Q: An isoleucine on a strand, followed by a glycine-rich stretch, lies at the heart of this site on YggL, a 50S ribosome-binding protein from Alistipes. What does a minibinder need there?

The target sequence is MKKRLRKKLHKGEFKELGFNLEFYYTGDYKANEEFFFQFFDRYDKFLSNLNIECIGGIGDYFSGFVTYIGRGTVTPEQRQNVIDWLEKQPEVTNITAGPLRDVWYDWD

The starting binder is QNLKYFPRNERLAQDSAEEALAIMDKALDEAVERSIKEGDDEELIAFIIKRYYRNKELIDRFFRKKKAM

Modelled complex:
């Protein structure tokens, strides 16, 4: 397959990857809502600084999909950076990060 | 668990943007109703709604990217 076609179809070196992410918020969000809101502001800002976003839920159980919305792919380094950042947060436990998977193909 | 019904990646890959957003609208209604029943205050409910609309925008942009192929 020629390079221009691989780029158009997001294949080979032009694959775009993302990963599933789950964790629990251990803080008491009813006792201190501002800390709960501030946690997600830090989380969103951290992801945005990596040029990625998480499409996912809210609450004490979090389940979402980390991906670029524009051009780009999540790298193994970015995936590890997200895990490492979450591990440093006192409000986070039970982190589960799935393998990198193709965002265009292999959905089932 | 206010967004327990966020669809897995299969919805992002197979559903049109309209179908994905309709699922998210229904999930939002259920999350708000549940939050009211649990006695969550207005600030927490507003936060849930804001996070949900953020997700809707991301889903819409993701599907727009996919259709542009």
């Amino acid at each position: 397959m020629k390079k221009r076609l691989r780029k158009k179809l997001h294949k080979g070196e032009f694959k775009e990857l993302g990963f599933n992410l789950e964790f629990y918020y251990t803080g008491d969000y009813k006792a201190n809502e501002e800390f709960f809101f501030q946690f997600f502001d830090r989380y969103d800002k951290f992801l945005s600084n990596l040029n990625i976003e998480c499409i996912g839920g809210i609450g004490d159980y979090f389940s979402g999909f980390v991906t670029y919305i524009g051009r780009g792919t999540v790298t193994p380094e970015q995936r590890q950076n997200v895990i490492d950042w979450l591990e440093k947060q006192p409000e986070v436990t039970n982190i589960t990060a799935g393998p990198l998977r193709d965002v265009w193909y292999d959905w089932d | 668990q206010n967004l327990k019904y966020f669809p897995r990646n299969e919805r992002l890959a197979q559903d049109s943007a309209e179908e994905a957003l309709a699922i998210m609208d229904k999930a939002l209604d259920e999350a708000v109703e549940r939050s009211i029943k649990e006695g969550d205050d207005e600030e927490l409910i507003a936060f849930i709604i804001k996070r949900y609309y953020r997700n809707k925008e991301l889903i819409d942009r993701f599907f727009r990217k996919k259709k542009a192929m």

A: Comparing mutants offers some clues. All structures here are computed, and each verdict on binding comes from a predicted interface score, not a measurement.

Q: In binder helix 1, E10 only grazes target W107 and D108. What does E10W do?

A: It ranks higher and becomes the current lead. W10 rests against target I55, while binder R11 and F62 gain contact with target W107. The indole probably covers nonpolar surface better than a charged glutamate.

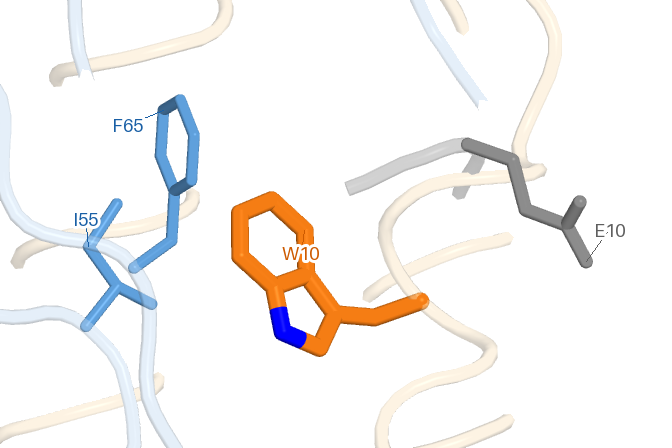
E10W is shown with the old side chain in gray, the new one in orange, and target I55 and F65 in blue. Dashes in these pictures mark polar contacts in a single prediction; the text counts only contacts that most of the models share.

Q: Binder K4, in the N-terminal loop, has no lasting target contact. What about K4F?

A: The mutant is far inferior by the score and is dropped. It has no reliable modelled placement, so contacts cannot explain why.

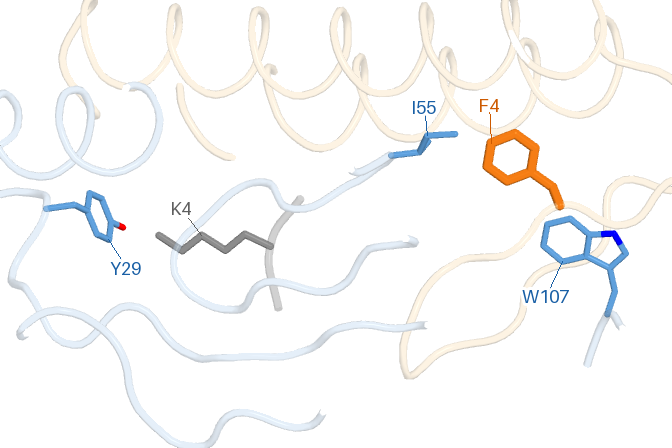
K4F is overlaid on the earlier pose, with target Y29, I55 and W107.

Q: And K4F+R8P+D41S+L58F? Binder R8 pairs with target E22 and hydrogen-bonds to Y61 and S63. Binder D41 sits near target E33, and binder L58 touches target E53, I55 and I69.

A: This set is predicted to bind better and joins E10W in the current lead. The pose shifts: F4 meets target I58 through packing and a backbone hydrogen bond, S41 hydrogen-bonds to target E33, and F58 covers target I55 and T67. P8 has no stable partner. Relieving repulsion at E33 may help, but no mutation can be credited alone. K4F evidently fares differently in this company.

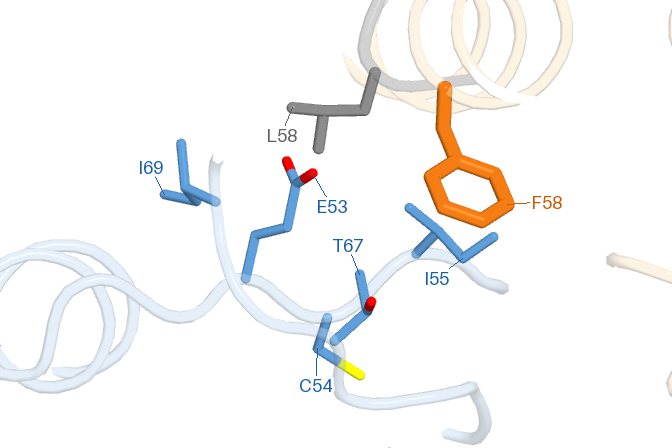
L58F is shown with target E53, C54, I55, T67 and I69.

Q: Binder R11, in helix 1, now lacks a consistent partner. How does R11V fare?

A: It ranks far higher and is carried forward. V11 only brushes target I55, but binder Y5, P8 and N9 gain contacts with target Y61, G64 and N20, respectively. Others disappear, including that of binder W10 with I55. The benefit may be indirect, through how helix 1 settles.

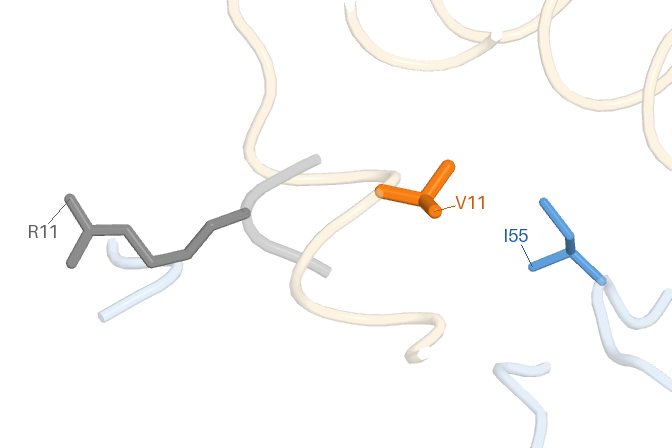
R11V is shown beside target I55.

Q: In binder helix 3, F62 lies against target V103 and W104. What happens with F62R?

A: The ranking hardly moves, so the current lead stays. R62 still touches W104 and hydrogen-bonds to the V103 backbone, perhaps making up for the lost ring.

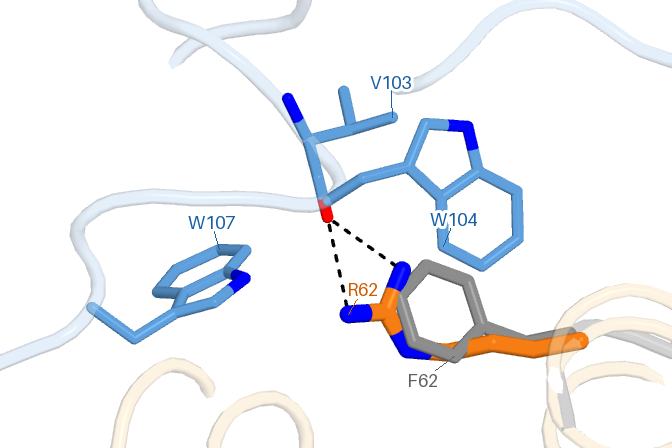
F62R is shown with target V103, W104 and W107.

Q: Binder F47 nestles among target F36, F37, F40 and I58. What about F47I?

A: It scores about level and is not kept. I47 reaches only F36 and F37, suggesting that a smaller hydrophobic group is enough for this aromatic patch.

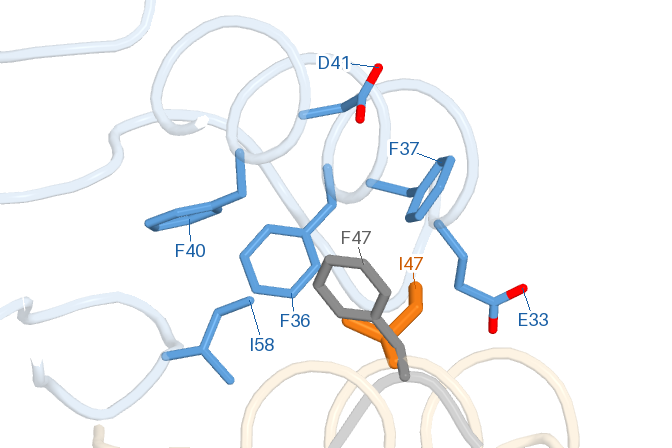
F47I is shown with target F36, F37, F40 and I58.

Q: Binder N55 touches target I55 and hydrogen-bonds to the G56 backbone. And N55H?

A: Predicted binding is much the same, and N55 stays. Histidine preserves both interactions, plausibly because its ring nitrogens can stand in for the amide.

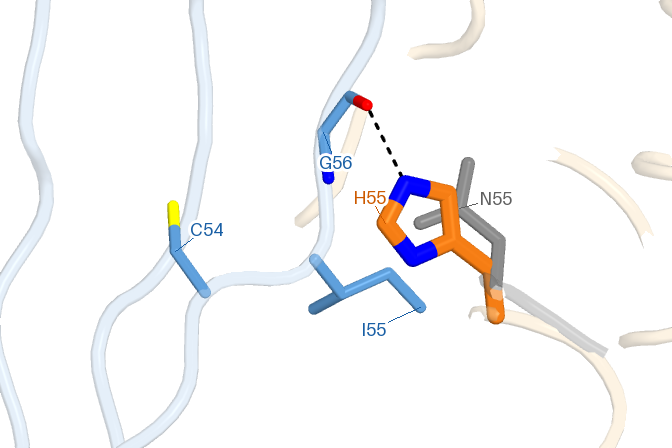
N55H is shown beside target C54, I55 and G56.

Q: Binder L12, in helix 1, contacts target I55, F65 and W107. What does L12K do?

A: It is predicted to bind far worse. K12 retains only W107 and approaches the positive target R101, while binder N9 loses target N20 and W107. Putting a charge on nonpolar surface, near another of the same sign, is the likely cost.

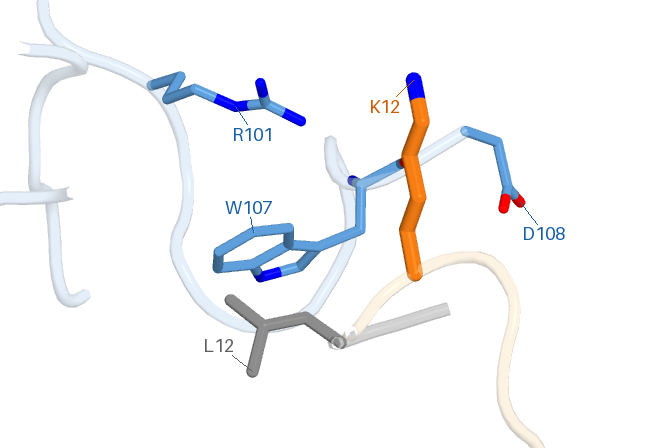
L12K is shown with target R101, W107 and D108.

Q: Binder R51 forms a salt bridge with target D44 and leans on I58. How does R51M compare?

A: It roughly ties with the current lead, which stands. M51 lies against target F40 and I58, so nonpolar packing may offset the missing salt bridge.

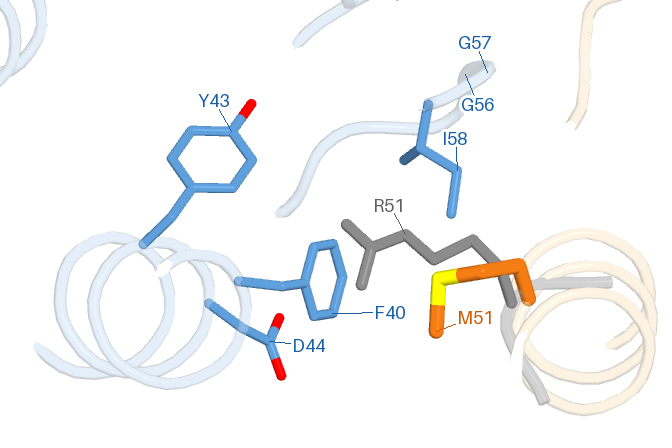
R51M is shown with target F40, D44 and I58.

Q: Binder N2 just skims target I58 and Y61. What about N2Y?

A: There is little change by the score, and N2 remains. Y2 settles against Y61, but this added loop contact appears to count for little.

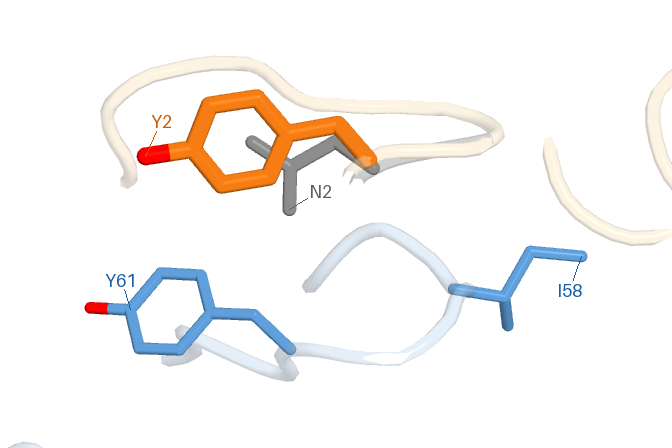
N2Y is shown beside target I58 and Y61.

Q: Binder F4 now touches target G57 and shares a backbone hydrogen bond with I58. And F4Y?

A: It ranks about equal and is set aside. Y4 loses the G57 packing but keeps the backbone bond, which may be what matters.

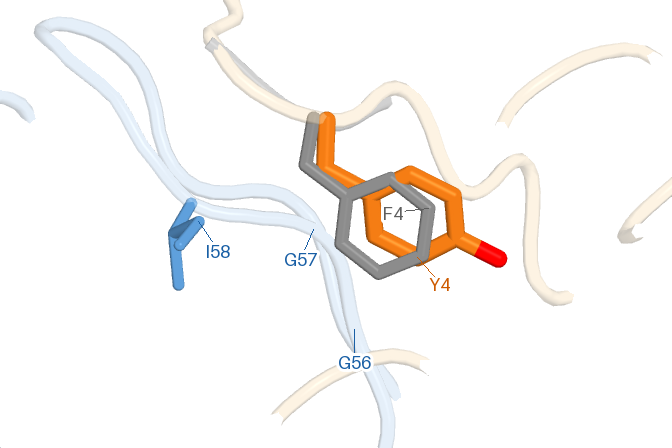
F4Y is shown with target G56, G57 and I58.

Q: What about F4W, starting from those same contacts?

A: Again the score holds, and F4 stays. W4 also keeps the bond to target I58, suggesting that the choice of aromatic ring is secondary to the main chain.

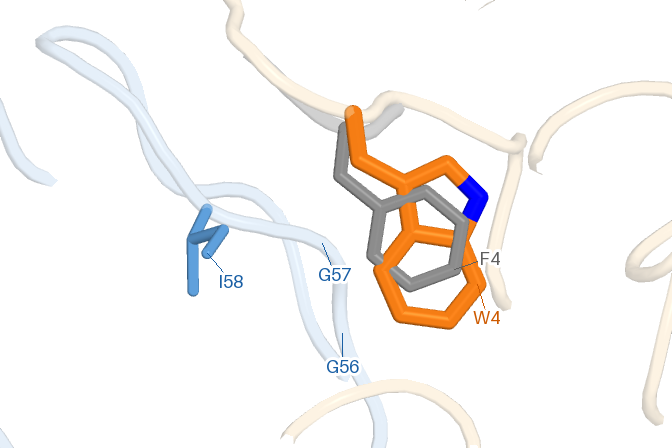
F4W is shown with target G56, G57 and I58.

Q: Binder F58, in helix 3, spans target E53, C54, I55 and T67. What happens with F58E?

A: This mutant ranks lower. E58 still touches E53 and I55, but gives up C54 and T67 and brings its negative charge close to E53. Repulsion and reduced nonpolar cover probably both contribute.

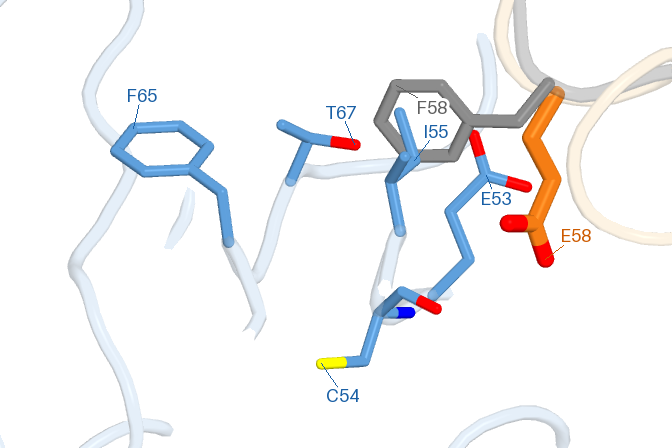
F58E is shown with target E53, C54, I55 and T67.

Q: Binder L44, early in helix 3, fits against target Y29, F36 and F37. How does L44Y do?

A: It is inferior by the score. Y44 reaches the same residues, but binder L3 loses target F36 and I58. The larger ring may crowd the neighbouring binder loop.

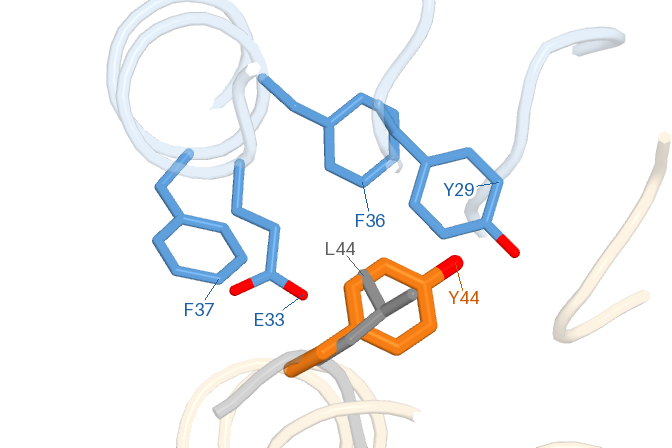
L44Y is shown with target Y29, E33, F36 and F37.

Q: Consider N2D+L3Y+P8N+F47D. Binder N2 skims target I58 and Y61, and binder L3 contacts target Y29, F36, I58 and G59. Binder P8 rests on target G64, and binder F47 occupies the aromatic patch.

A: The combination ranks far lower and adopts a different pose. D2 pairs with target K30, Y3 hydrogen-bonds to target E33, N8 makes a backbone hydrogen bond to target D44, and D47 pairs with target R71. Losing a hydrophobic residue at the aromatic patch is a plausible cause, though the mutations cannot be separated.

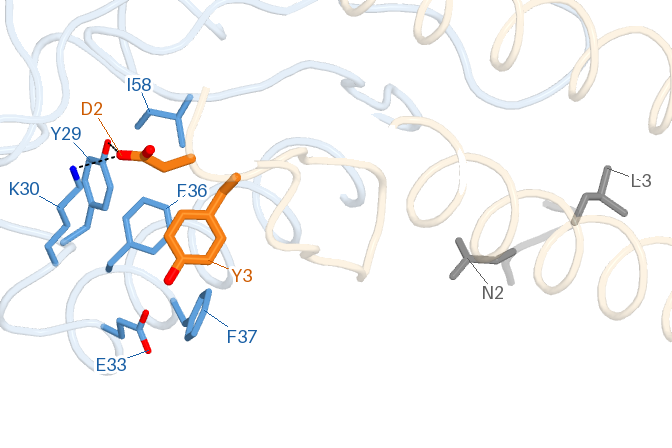
L3Y and N2D are shown with target Y29, K30, E33, F36, F37 and I58.

Q: What about E43D+I48L+F58I+K65Q? Binder E43 sits by target E33 and F37, binder I48 grazes target I58, and binder F58 covers the strand around target I55. Binder K65 engages target E16, G70 and W104.

A: Predicted binding is essentially unchanged, so the current lead stays. D43 and L48 behave like their predecessors, binder I58 retains target E53 and I55, and Q65 retains only W104. The salt bridge to E16 seems dispensable in this combination, although opposing effects could cancel.

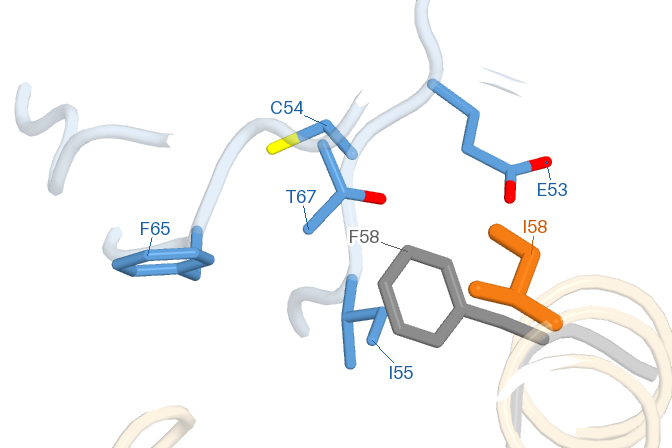
F58I is shown with target E53, C54, I55 and T67.

Q: And L3F+D40P+I48F+K66I? Binder L3 tucks against target Y29, F36, I58 and G59, and binder D40 pairs with target K30. Binder I48 brushes target I58, and binder K66 touches target W104.

A: It is predicted to bind far worse, with no trustworthy pose from which to read contacts. The added rings might crowd the space around target I58, or proline might distort the binder loop, but neither cause is isolated.

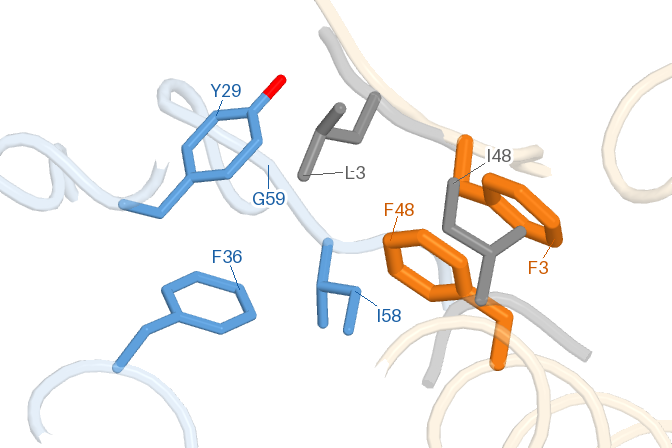
L3F and I48F are shown with target Y29, F36, I58 and G59.

Q: Which design is best overall?

A: The one carrying K4F+R8P+E10W+R11V+D41S+L58F, which ranks far higher than the start and has a confidently predicted interface.

Its sequence is QNLFYFPPNWVLAQDSAEEALAIMDKALDEAVERSIKEGDSEELIAFIIKRYYRNKEFIDRFFRKKKAM

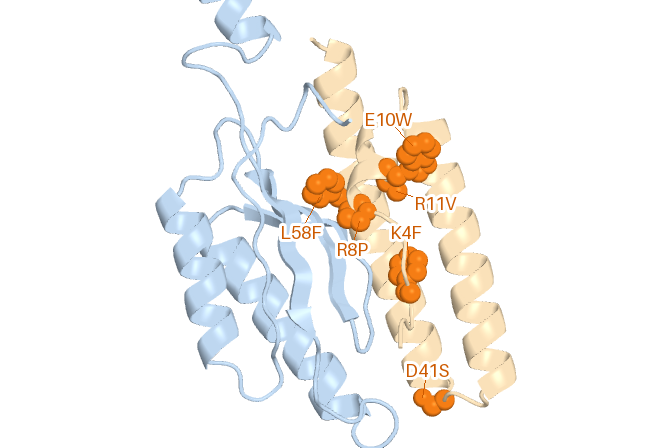
The whole complex is shown with the target in pale blue, the binder in pale orange, and side chains that differ from the start as orange spheres.

Q: What does this target want from a binder?

A: The predictions favor nonpolar cover over target I55, supplied by binder F6, L12, F58 and I59, with valine rather than arginine nearby at position 11. They also favor hydrophobic side chains at binder positions 3, 44 and 47, facing the aromatic patch around target F36. Leucine suits position 44 better than tyrosine, while 47 accepts phenylalanine or isoleucine.

In the favored pose, binder residues 3 and 4 make backbone hydrogen bonds with target I58. Polar side chains at binder positions 9, 41 and 55 bond to target N20, E33 and G56, respectively. There is latitude at binder positions 2, 51 and 62, and among aromatics at 4.

The predictions argue against lysine at binder position 12, near target R101, and glutamate at binder position 58, near target E53. Each trades nonpolar packing for a charge that its neighbour on the target is expected to repel.